User: A lone histidine sits in a loop of this site, beside a phenylalanine. The target is a Knr4/Smi1-like domain-containing protein from Mucilaginibacter, and the binder is an 85-residue minibinder.

Target sequence: MEKWVTEAIELWKADGVKLNAGSSLKELEGVERRNGFKFPDDFKILYAHVNGFEDFDSRGFMLSLWSTGRIIEENDISMDCIMFADFSLSVCQYGFEKKTGRIFKAYTHFQQGGEYLTDSFREFIDLFNSESELLF

Starting binder: GKIERLLWKAEGRAAGVKKMIAYYRSLKKQSSGEAKKERARMFFVLETQLIFVDEEIAELRKLGADPGEYKNLLEVREELLEALA

What surrounds that histidine, and how do the proteins meet?

Expert: The target's H109 and F110 adjoin a largely hydrophobic surface that includes F87, L89, V91, F61 and M62. Elsewhere, its F56 lies among the acidic E54, D55, E73 and E74. Binder helix 1 runs from the acidic patch toward F61, while helix 2 crosses F87 and V91 to reach H109. All structures and binding changes here come from computation, not experiment. Each candidate is compared with the reference, the best design so far, which is initially the starting binder.

User: What does the mutation I51Q do?

Expert: Predicted binding is essentially unchanged. Binder I51, on helix 2, only grazes target H109, and the polar glutamine does the same. The mutation is not kept.

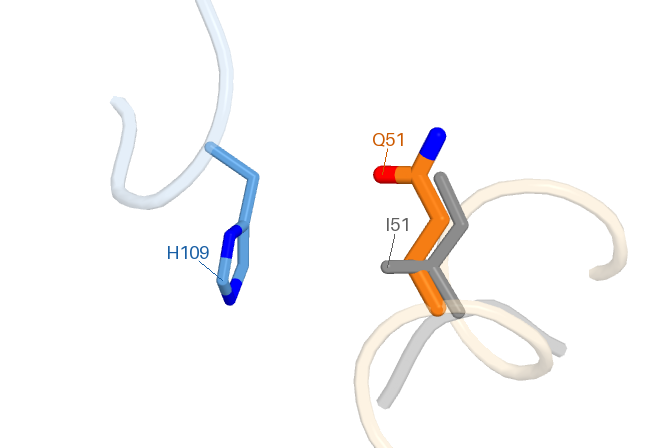
I51Q beside target H109, with the old side chain in gray, the new one in orange and target residues in blue. The close-ups each come from a single predicted structure, whose polar contacts are dashed; the text follows the consensus of the predictions, so the two can differ.

User: And I51V?

Expert: This candidate is also predicted to bind about as well as the reference. The smaller valine rests more fully against target H109, but with no computed benefit, so isoleucine stays.

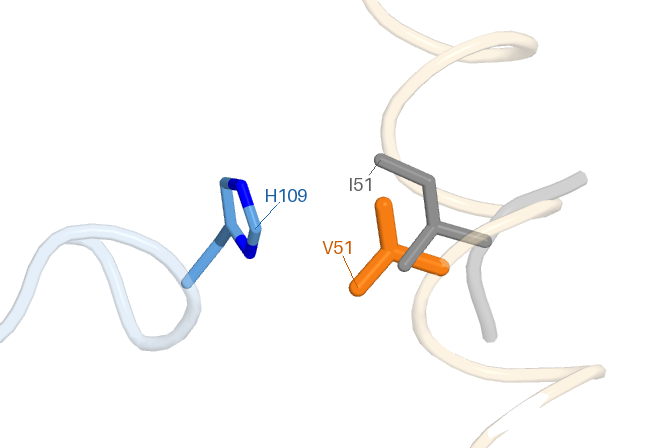
I51V beside target H109.

User: What about K9E with E55H?

Expert: The pair is computed to be highly unfavorable and is rejected. In the reference, K9 on helix 1 forms a salt bridge with target E74, and E55 on helix 2 brushes target H109. The candidate cannot be placed reliably, so its contacts are unknown. A glutamate facing the acidic patch plausibly causes repulsion, though E55H could contribute.

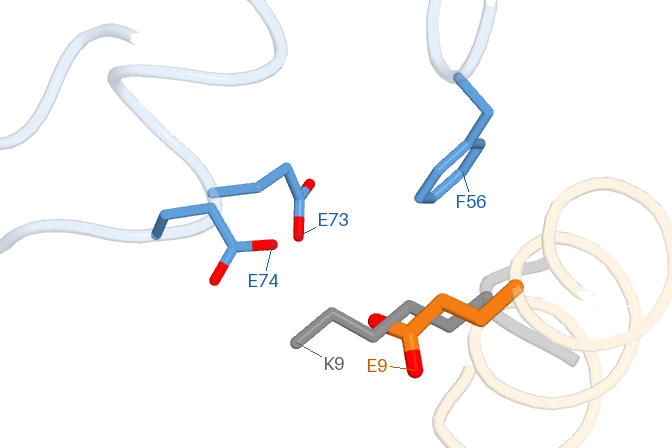
K9E with target F56, E73 and E74.

User: How do K19R and F44L fare together?

Expert: They leave predicted binding about level. On helix 1, arginine keeps the lysine's contact with target F61 and adds a hydrogen bond to the backbone of target F56. On helix 2, leucine loses the phenylalanine's contact with target F110. Gain and loss may cancel, or both may be minor. Neither mutation is retained.

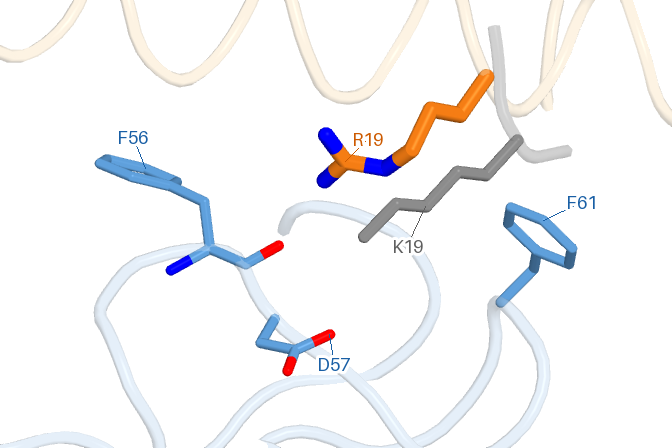
K19R with target F56, D57 and F61.

User: What happens with K37T?

Expert: The effect is computed to be neutral, and the reference stands. Neither side chain at this helix 2 position engages the target consistently. Elsewhere, binder R5 loses its salt bridge with target E73 and binder W8 gains contact with target R70, so some contacts can shift without changing the outcome.

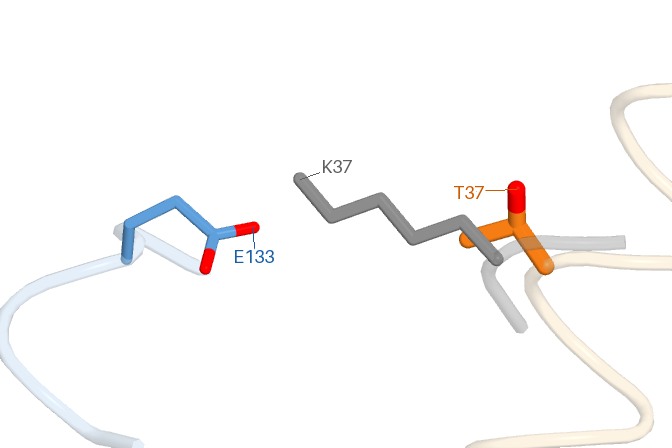
K37T with target E133.

User: And Q49Y with E55K?

Expert: Predicted binding is much weaker, and the candidate is dropped. Binder Q49, on helix 2, originally hydrogen-bonds to the backbone of target S88, while binder E55 is peripheral. No trustworthy arrangement emerges for the candidate. A bulky tyrosine may not fit where the glutamine meets the backbone, but the charge reversal at 55 cannot be ruled out.

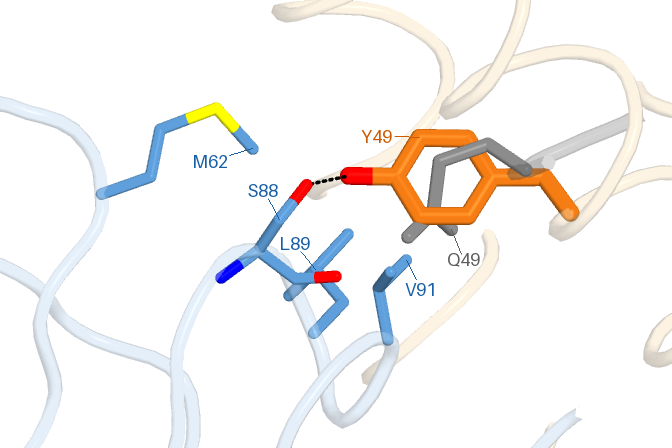
Q49Y with target M62, S88, L89 and V91.

User: What comes of M20L with V45H?

Expert: The candidate is predicted to bind much like the reference, which remains in place. Position 20, on helix 1, moves from target S88 and L89 to M62. On helix 2, histidine keeps the valine's contact with target F87 and turns its contact with S88 into a hydrogen bond. Burying a polar ring has a cost, which may offset that bond.

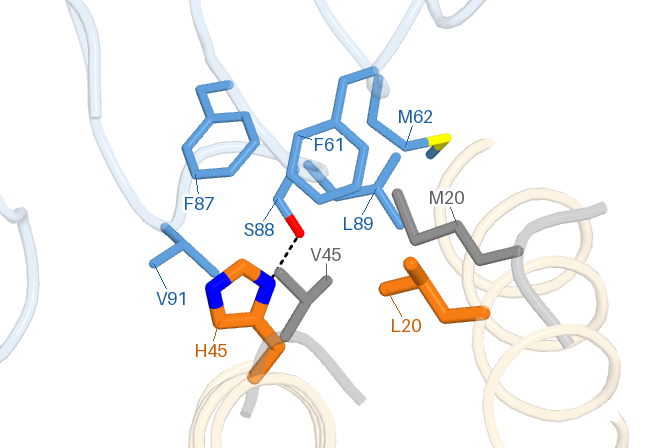
V45H and M20L with target F61, M62, F87, S88, L89 and V91.

User: How about Y23D with R41I?

Expert: Predicted binding holds steady. Y23 on helix 1 skims target M62, and aspartate gives up that contact. R41 on helix 2 lies against target F87 and F136, whereas isoleucine meets F61. One hydrophobic contact seems able to replace another here, but the pair is not adopted.

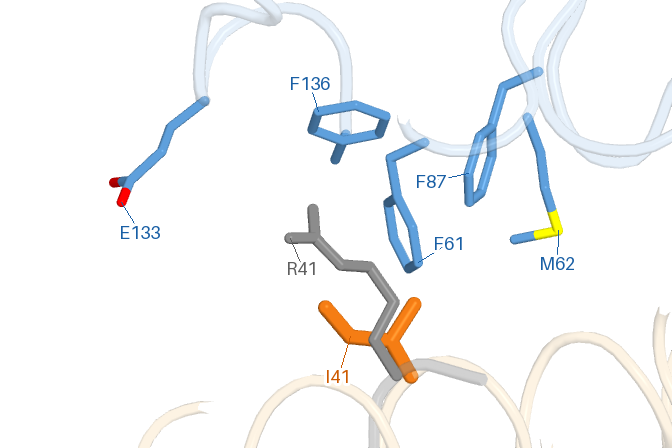
R41I with target F61, M62, F87, E133 and F136.

User: What do R13L and E55Q do?

Expert: This candidate is predicted to bind more weakly and is set aside. R13 on helix 1 donates a hydrogen bond to the backbone of target L89. Leucine can nestle against L89 but has no side-chain donor. Glutamine at 55 loses the faint contact with target H109. The missing hydrogen bond is the likelier cause, although the mutations come together.

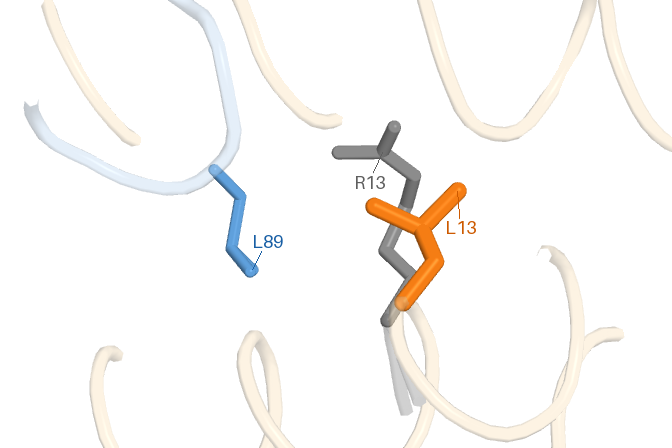
R13L beside target L89.

User: And E55S alone?

Expert: It is computed to be neutral and is not kept. Serine also loses touch with target H109, so that contact appears dispensable. This points toward K9E, Q49Y and R13L in the earlier pairs, without proving that histidine, lysine or glutamine at 55 is harmless.

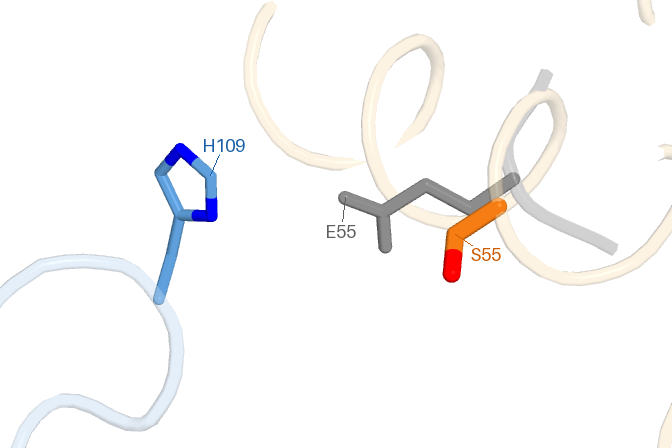
E55S with target H109.

User: What does R5H change?

Expert: Predicted binding stays about the same. The helix 1 arginine's salt bridge with target E73 gives way to a hydrogen bond and close contact from histidine. A polar partner that reaches E73 seems sufficient. Arginine stays.

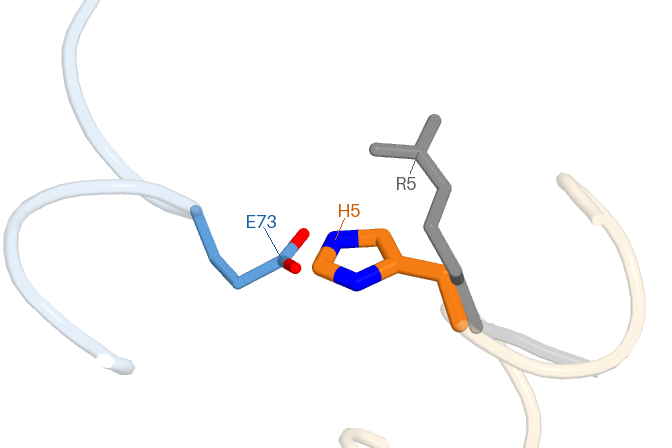
R5H beside target E73.

User: And R5K with E69R?

Expert: Together they are computed to be neutral, so neither is carried forward. Lysine preserves the positive charge and the salt bridge with target E73. Binder position 69, on helix 3, makes no lasting target contact with either charge.

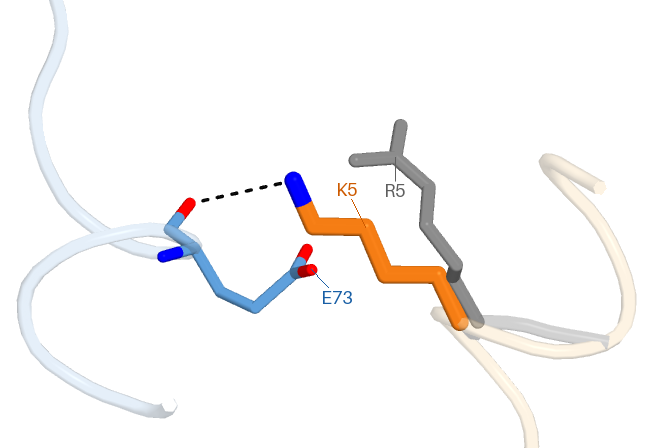
R5K beside target E73.

User: What about G12A with L81K?

Expert: The candidate is predicted to bind much more tightly and becomes the reference, with both mutations. G12 on helix 1 lightly touches target F56, and alanine lightly touches both F56 and L89. Position 81, on helix 3, stays clear of the target.

Nearby, binder R5 gains a salt bridge with target D55, and binder R13 settles against target L89. Binder M20 trades target L89 for M62, while binder K19 and R41 lose target F61 and F87, respectively. Alanine favors helices more than glycine does, so it may steady helix 1 and adjust its seating, but its effect is not isolated.

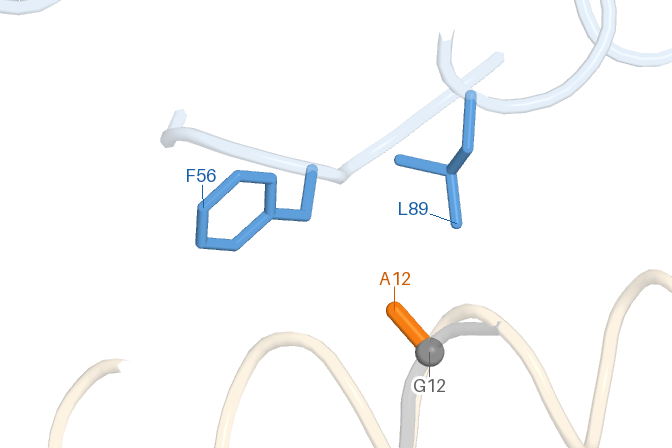
G12A with target F56 and L89, the old binder laid onto the new pose.

User: How does T48S fare?

Expert: Predicted binding is much stronger, and this becomes the new reference. Threonine on helix 2 lies against target V91 and H109. Serine keeps those contacts and adds a hydrogen bond to H109, while binder E47 and I51 gain contact with target F110. Both side chains carry a hydroxyl, so removing the methyl group probably lets it turn toward the histidine and lets the helix sit closer.

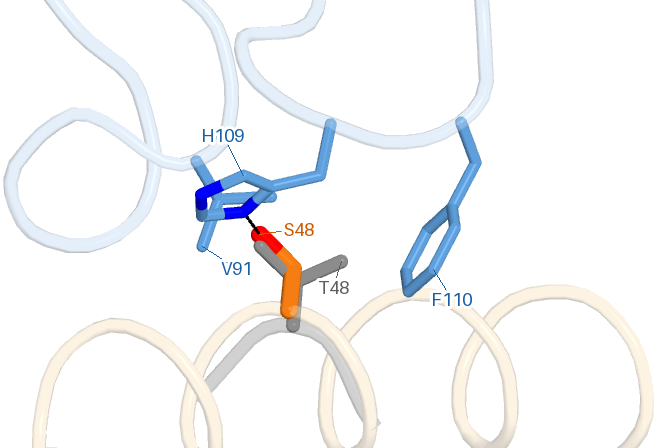
T48S with target V91, H109 and F110.

User: What is the effect of R5I?

Expert: It is computed to be unfavorable and is discarded. Binder R5 now forms salt bridges with target D55 and E73 and lies along F56. Isoleucine merely brushes E73, and binder W8 loses target E54. A new salt bridge from binder R41 to target E133 does not compensate. A short hydrocarbon side chain seems poorly suited to this acidic patch.

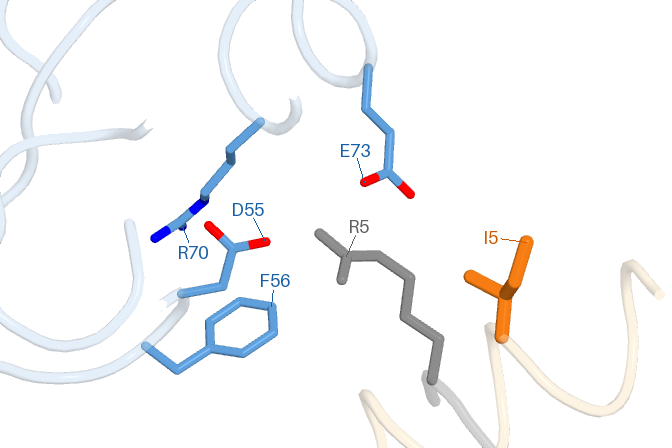
R5I with target D55, F56, R70 and E73.

User: And W8Y with K81L?

Expert: Predicted binding is comparable, and the reference is unchanged. W8 on helix 1 covers target E54, D55 and F56. Tyrosine keeps F56 and hydrogen-bonds to E54. Restoring leucine at 81, still away from the target, brings no apparent cost, which suggests that G12A drove the earlier gain, though W8Y could mask a loss.

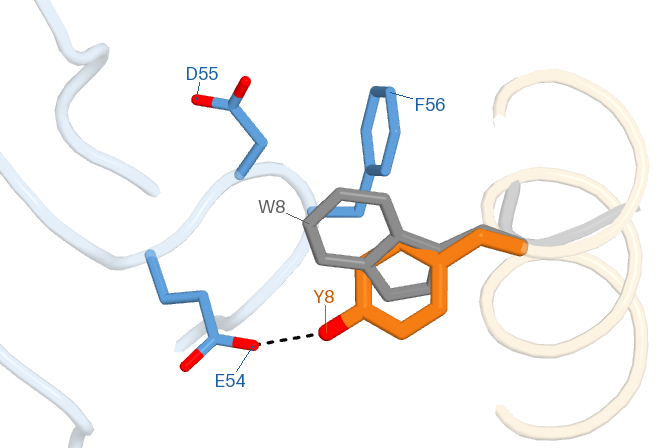
W8Y with target E54, D55 and F56.

User: What happens with R5N and M20V?

Expert: The pair is predicted to bind more weakly and is not kept. Asparagine at 5 loses the salt bridges and only skims target F56. It is polar, but perhaps too short to reach the acids. Binder M20 spans target F61, M62 and F87, whereas valine reaches only M62. Either loss could account for the result.

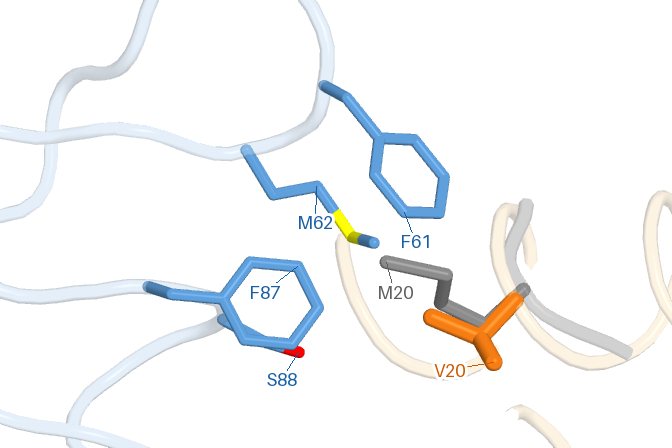
M20V with target F61, M62, F87 and S88.

User: What about F52Y?

Expert: The mutation is computed to be neutral. F52 on helix 2 sits against target S90, V91, T108 and H109. Tyrosine retains most of that packing and hydrogen-bonds to T108 and the S90 backbone. Those bonds may only repay the cost of taking the hydroxyl out of water. Phenylalanine stays.

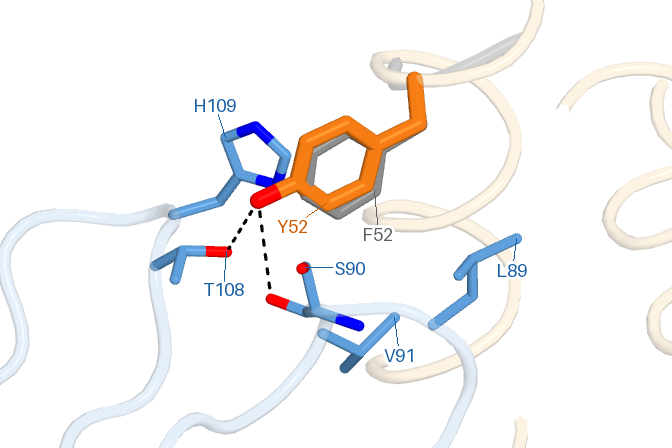
F52Y with target L89, S90, V91, T108 and H109.

User: And W8K with K9L?

Expert: Predicted binding is about equal, so neither is adopted. Lysine at 8 replaces the tryptophan's broad contact with a salt bridge to target E54, while still touching F56. In this reference, binder K9 rests on target F56 without its original salt bridge, and leucine contacts both F56 and L89. Position 9 therefore seems not to need a positive charge here.

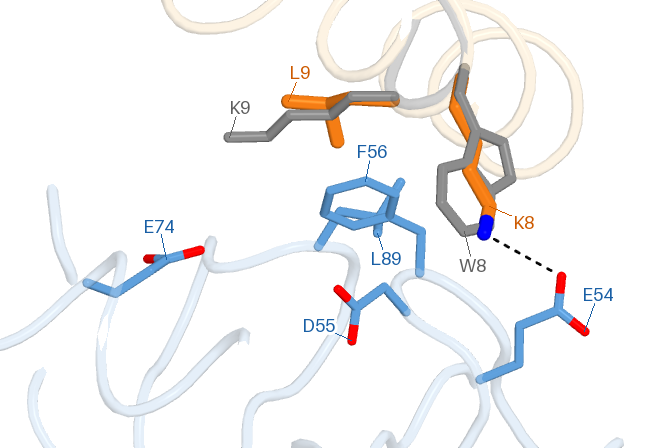
W8K and K9L with target E54, D55, F56, E74 and L89.

User: Which design comes out best overall?

Expert: The one carrying G12A, T48S and L81K. It is predicted to bind much more tightly than the starting binder, and its interface is modelled with confidence.

Final binder: GKIERLLWKAEARAAGVKKMIAYYRSLKKQSSGEAKKERARMFFVLESQLIFVDEEIAELRKLGADPGEYKNLLEVREELKEALA

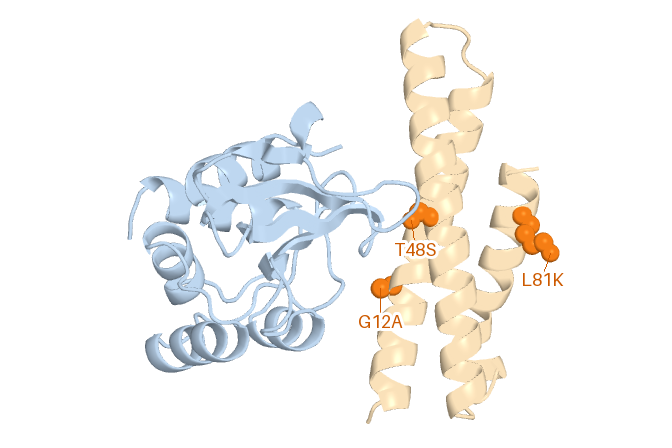
The whole final complex, with the target in pale blue, the binder in pale orange and the side chains that differ from the start as orange spheres.

User: What does this target want from a binder?

Expert: On helix 1, the predictions favor a side chain at 5 that reaches the target's acidic patch: arginine, or in the starting background lysine or histidine. They favor alanine over glycine at 12 and arginine at 13, beside the backbone of target L89. Positions 8 and 9 accept varied side chains that lie against target F56, and methionine at 20 covers target F61, M62 and F87.

On helix 2, the clearest preference is serine at 48, small and able to hydrogen-bond to target H109. Around it, the favored design has glutamine at 49 bonding to target S88, an aromatic ring at 52, valine at 45 against target F87 and V91, and F44, E47 and I51 against target F110. Extra hydrogen bonds elsewhere do not reliably improve predicted binding.

The predictions argue against isoleucine at 5 and threonine's extra methyl at 48. Less certainly, because these appear only in pairs, they disfavor glutamate at 9, leucine at 13, tyrosine at 49, and shortening positions 5 and 20 together.